Substitutions in a minibinder designed against a MAP kinase-specific phosphatase

The starting design was a 64-residue helical minibinder that lay with its second and third helices against a MAP kinase-specific phosphatase from Nematocera, on a surface formed mostly by loops. All structures were generated by modelling, and effects on binding were predicted from those modelled interfaces, not measured.

Target sequence: MVTYLDGSRKIFRHGLEIDAPPRLGFIVDTSPDQVPACIVRDFLYLGSQDCVRRSVIRKYGVTHVLSVGIEMPPLDEDDEADEDCKIEGKFIECLDLPETRLDDVLVVSNAFIDSCRKEGGRVLVHCNAGVSRSPSIVIGYLMQRCDQSFLQAFGTVKTKRPCVQPNAGFFQQLKQMQT

Starting design: MKGMTLKEQKKELKKLIKELKEKGLIYKIYEANVKRLEAYYKDDEKVQKRRFRNLEYAVKKRLN

Computed backbone of the complex, before any changes:
Amino acid sequence: MVTYLDGSRKIFRHGLEIDAPPRLGFIVDTSPDQVPACIVRDFLYLGSQDCVRRSVIRKYGVTHVLSVGIEMPPLDEDDEADEDCKIEGKFIECLDLPETRLDDVLVVSNAFIDSCRKEGGRVLVHCNAGVSRSPSIVIGYLMQRCDQSFLQAFGTVKTKRPCVQPNAGFFQQLKQMQT
Amino acid sequence: MKGMTLKEQKKELKKLIKELKEKGLIYKIYEANVKRLEAYYKDDEKVQKRRFRNLEYAVKKRLN
């Protein structure tokens, strides 16, 4: 199943498009996704691994990259001597499974995002597809560090990146943090 | 990394992940990502090759 950036969903089998509801809440964008979503102006950005490239880092002034469940890709596609990006990177092990505990992950991710904020930096939070893991981390940050309710945080993120769909376990864990 | 078929990339990557396990390094996240990538990028070989290449790079860095 493929979820497009506008939130629409298609299933392809042998190249043939088929409409079907998502299984396991699982959504994959097969198109390159090179435009990060701006969640908090001048500070917090969300995307897939395809957003993690020199042109995006330069265009958006990204200073920090938080890689959730999959490492950031190598940035040296071209040999540019003056493109020495001063990127502070962090990798967090996070399986995209309903039983994965977000509370432990959020302790580490919130600290890294807060360190970026204290320096006046701009952080790009990404996973593989930018659909479940990295959106859940961003939603959790908005709730725990920006005083947003679950509905506010989820609504903000979903509006900025319509393909966002945390897995059912992540959704429930985030919702329950409100209580 | 470059010039390999997707099948060759997957085989090499699984071998490197096994090496992580044998050395007592973190490996389960990479196993999960291989399964995820095999399942997800239907009919988009370019994206699959890119994702597998990036994953191989990450595993090789950890082995060094």

On binder helix 2, Ile29 rested against target Gly69, Glu93 and Leu95, while binder Tyr30, Asn33 and Tyr41 hydrogen-bonded to target Glu71, the Gly69 backbone and Asn128, respectively. On helix 3, Arg50 and Arg51 formed salt bridges with target Asp50, and binder Arg62 formed one with target Glu71. Each step was made on, and compared with, the best design so far, termed the template.

In step 1, Y41L on helix 2 was computed to be strongly unfavorable. Leucine lacks the hydroxyl and reach of the tyrosine that had bonded to target Asn128. That loss may have mattered, although the variant could not be placed reliably on the target.

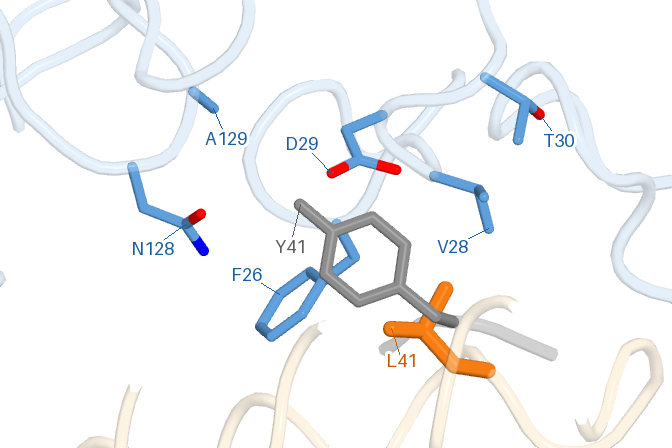
Y41L is shown near target Asn128 and Ala129, with the old side chain in gray, the new one in orange and target residues in blue. Here and below, any dashes link polar atoms that lie close in one sampled model; a bond that most other predictions lack is treated as absent in the text.

Step 2, Y57K on helix 3, was expected to give a much weaker binder. The tyrosine had lain against target Pro74, and no dependable binding mode emerged with lysine. Aromatic rings pair well with proline, and a flexible, charged chain was probably a poor substitute.

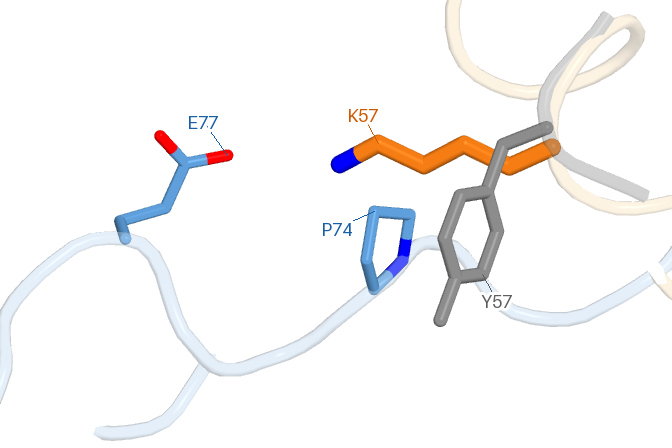
Y57K is overlaid on the template pose beside target Pro74 and Glu77.

In step 3, L37I on helix 2 was computed to be strongly favorable. Leucine had only grazed target Asn128, and isoleucine grazed both Asn128 and Ile70. Nearby, binder Asn33 gained packing against target Ile70, and binder Tyr40 against target Val131, suggesting that the β-branched side chain helped indirectly by seating the helix better. This variant became the template.

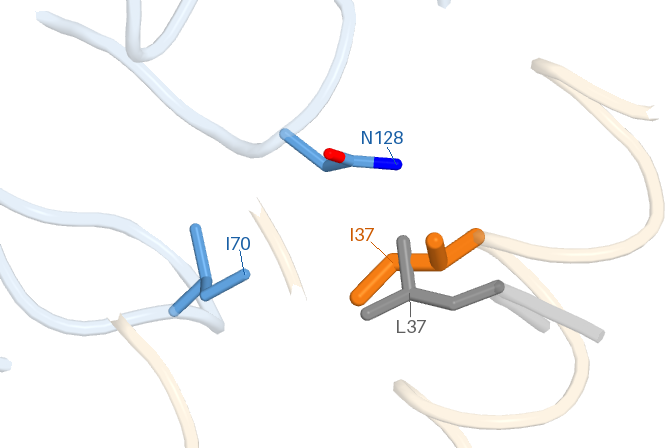
L37I is shown with target Ile70 and Asn128.

Step 4 combined N33Y and Y40I on helix 2 and was computed to be highly unfavorable. Binder Asn33 had touched target Ile70 and hydrogen-bonded to Arg133 and the Gly69 backbone, while binder Tyr40 had covered target Ala129 and Val131. The variant's position was uncertain, and the effects of the two substitutions could not be separated.

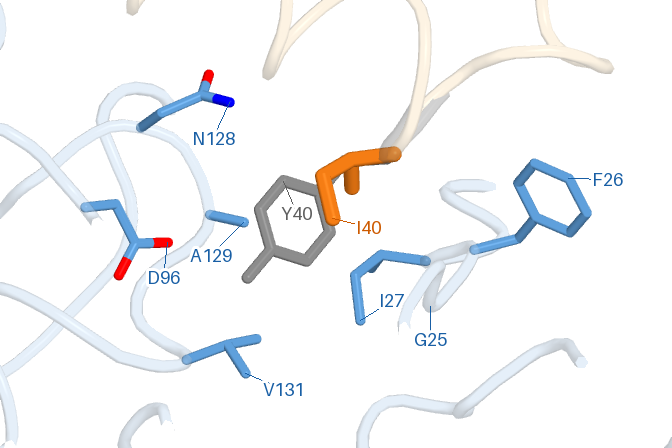
Y40I is overlaid on the template pose near target Ala129 and Val131.

A much weaker binder was expected from step 5, N54E on helix 3. The asparagine had hydrogen-bonded to target Gln49 and fitted against Gln49 and Pro73. A longer, charged glutamate may have suited this neutral spot poorly, though its own contacts could not be established.

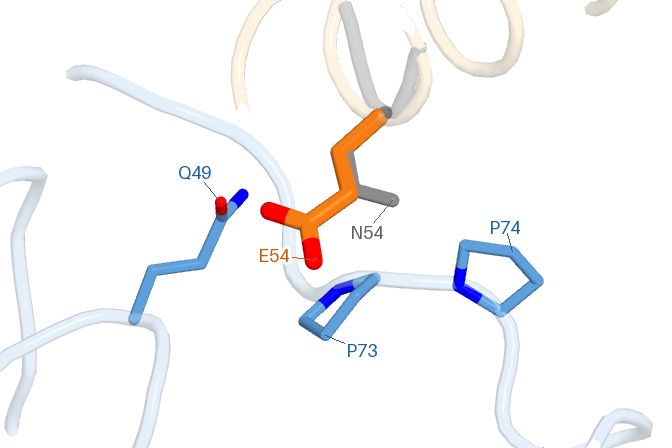
N54E is overlaid on the template pose beside target Gln49, Pro73 and Pro74.

Step 6 paired I26K, in the loop before helix 2, with N33Y, and was computed to be strongly unfavorable. It removed both the isoleucine that leaned on target Glu93 and the asparagine that linked target Gly69 and Arg133, leaving no well-defined complex. Tyrosine may have been too bulky at binder position 33, but I26K could also have contributed.

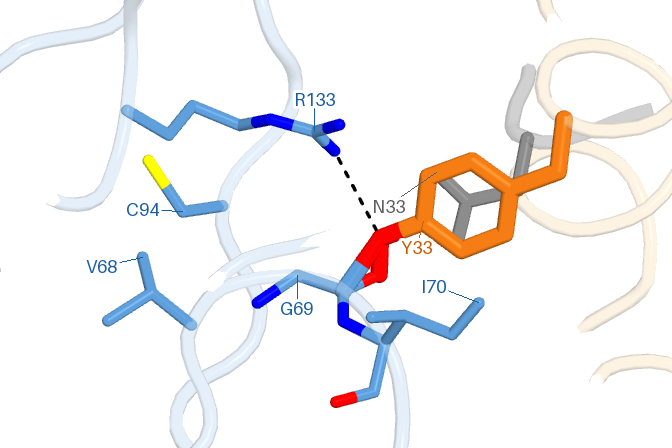
N33Y is shown among target Gly69, Ile70 and Arg133.

In step 7, I29D on helix 2 together with Y57K was expected to yield a far weaker binder. Aspartate would put a negative charge where isoleucine had met target Gly69, Leu95 and the acidic Glu93. However, the variant was not reliably positioned, and Y57K had already fared badly alone, so the cost of I29D remained unknown.

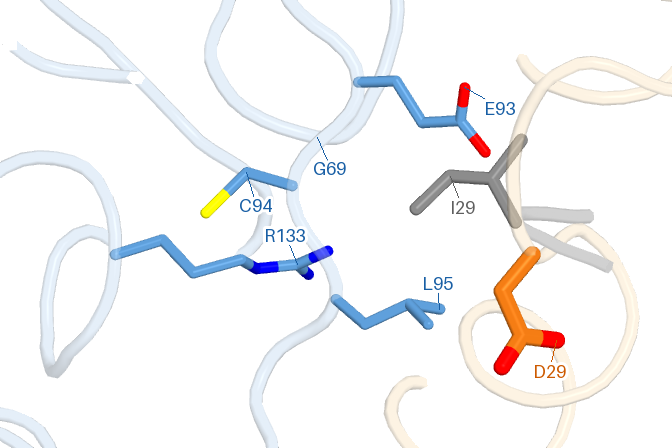
I29D is overlaid on the template pose near target Gly69, Glu93 and Leu95.

Step 8, R51Y on helix 3, was computed to be highly unfavorable. Arginine had formed a salt bridge with target Asp50 and hydrogen bonds with the side chain and backbone of Asn128. Tyrosine still touched target Gln49 and hydrogen-bonded to Asp50, but supplied neither the charge pairing nor the link to Asn128, which probably explained the result. Binder Asn54 also lost its packing against target Gln49 and Pro73.

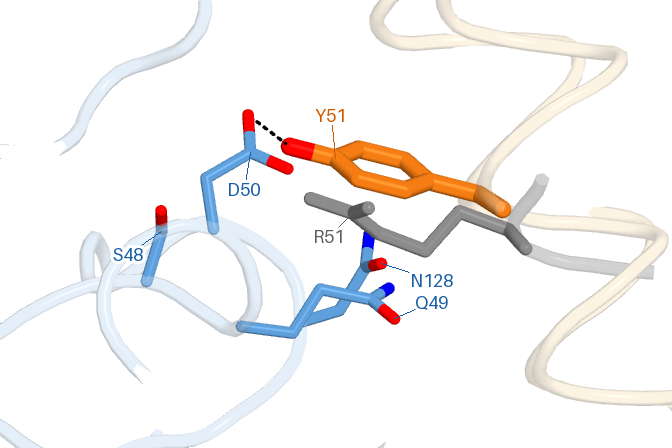
R51Y is shown with target Gln49, Asp50 and Asn128.

In step 9, K14L on helix 1 and R36K on helix 2 were together expected to give a stronger binder. Binder position 14 had no lasting target contact before or after, and Lys36 reproduced the arginine's salt bridge, packing and backbone hydrogen bond with target Asp96. The contacts therefore did not explain the gain. Both substitutions were carried forward.

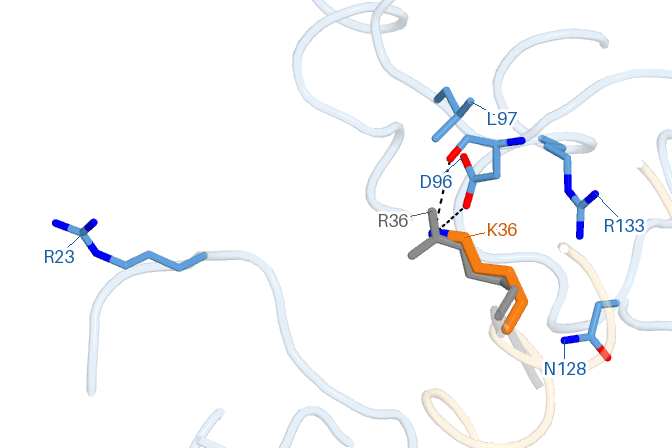
R36K is shown near target Asp96 and Arg133.

Step 10, Y41S, was computed to be strongly unfavorable. In this template, binder Tyr41 had bonded to the backbone of target Asn128 and rested on Ala129. Serine kept a hydroxyl but was presumably too short to do either, and the variant found no convincing placement.

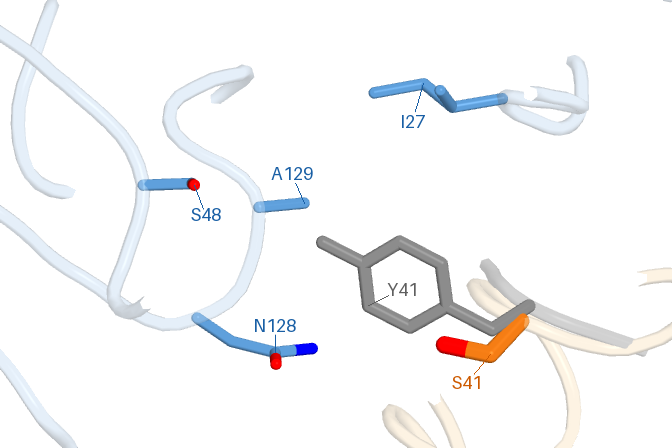
Y41S is overlaid on the template pose beside target Asn128 and Ala129.

In step 11, the charge reversal K36D was computed to be favorable. Aspartate gave up the lysine's bonds to target Asp96 and sat close to that like charge, but formed a salt bridge with target Arg133. The new pairing apparently outweighed the repulsion, and Asp36 was kept in the template.

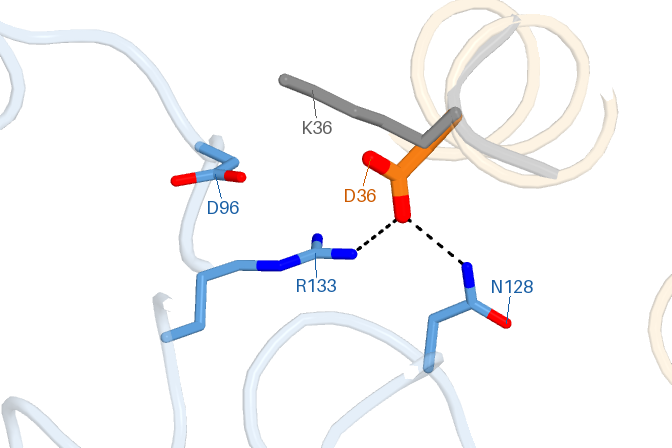
K36D is shown with target Asp96, Asn128 and Arg133.

Step 12, N33Y with Y40K, was expected to produce a much weaker binder. The small amide that bonded to target Gly69 and Arg133 was again removed, and a charged chain replaced the ring covering the nonpolar Ala129 and Val131. Either change could have been responsible, and no trustworthy complex was obtained.

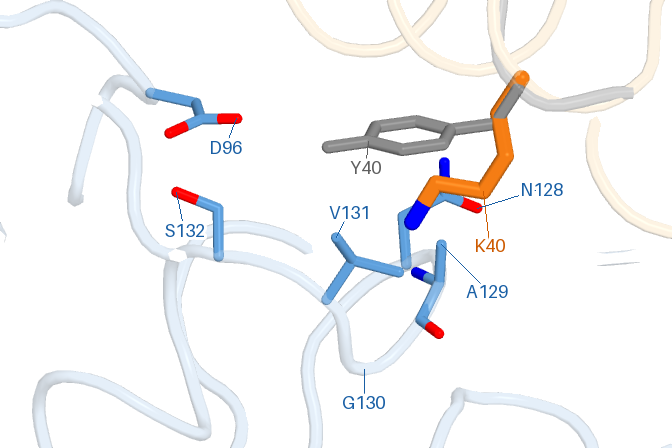
Y40K is overlaid on the template pose near target Ala129, Gly130 and Val131.

In step 13, R62K on helix 3 was computed to be roughly neutral. The salt bridge to target Glu71 disappeared, as did the contacts of binder Ile29 and Leu55 with target Gly69 and Ile70, respectively. New packing of binder Leu25 on target Glu93 and binder Ile26 on target Phe91 may have compensated. The template retained Arg62.

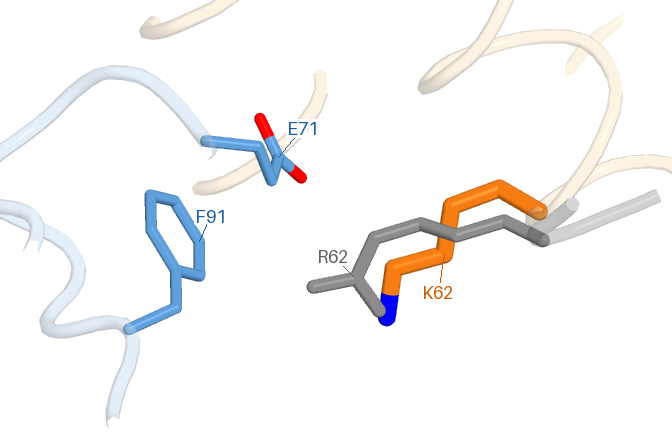
R62K is shown with target Glu71 and Phe91.

Step 14, R62M, was computed to be strongly unfavorable. Methionine likewise made no steady target contact, and binder Asn33 lost its bond to target Arg133. Binder Asp36 was no longer close to target Asp96, and binder Asp44 reached target Thr30. Because lysine had been tolerated without the Glu71 salt bridge, the loss of positive charge or these wider shifts were likelier causes than that bridge alone.

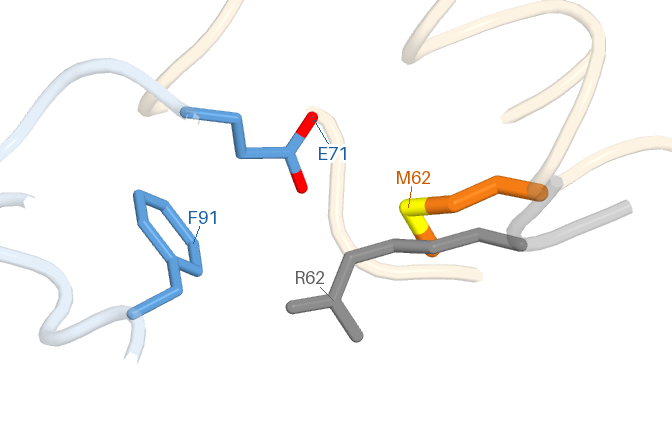
R62M is shown beside target Glu71 and Phe91.

In step 15, Y41N with V47L on helix 3 was expected to give a far weaker binder. Binder residue 41 moved from target Ala129 to Val28, and binder Leu47 pressed on target Asp50, which valine had only brushed. Binder Arg51 traded its hydrogen bonds to target Asn128 for a salt bridge with Asp33 and contact with Ala129. This suggested a disturbed interface, though neither substitution was tested alone.

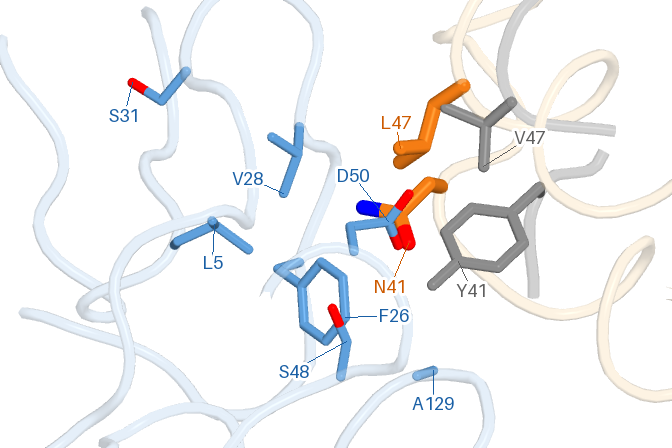
Y41N and V47L are shown near target Val28, Asp50 and Ala129.

The best design of the series was the template from step 11. It differed from the start by K14L, R36D and L37I, had a confidently modelled interface, and was expected to be a much stronger binder.

Final design: MKGMTLKEQKKELLKLIKELKEKGLIYKIYEANVKDIEAYYKDDEKVQKRRFRNLEYAVKKRLN

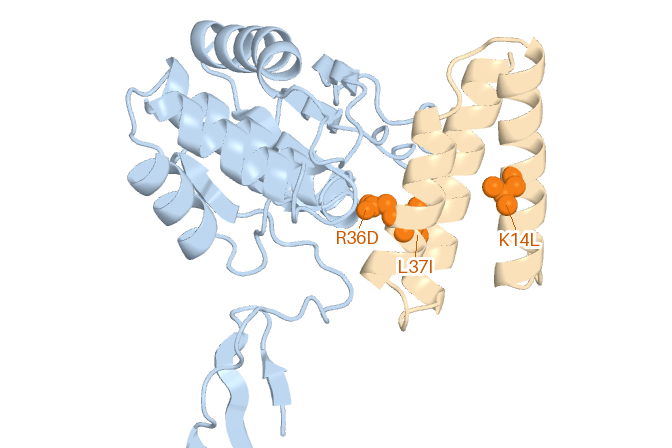
The final complex is shown with the target in pale blue, the binder in pale orange and side chains that differ from the start as orange spheres.

Overall, the predictions favored tyrosine at binder position 41 beside target Asn128 and Ala129, arginine at 51 linking target Asp50 and Asn128, a neutral asparagine at 54 against target Gln49, and an aromatic ring at 57 over target Pro74. They preferred isoleucine to leucine at binder position 37, an aspartate at 36 facing target Arg133, and a positive side chain at 62. Binder Ile26, Ile29, Asn33 and Tyr40 appeared worth keeping, although they were changed only in combinations. The changes to avoid were shrinking binder Tyr41, adding charge at 54 or 57, and removing it from 51 or 62.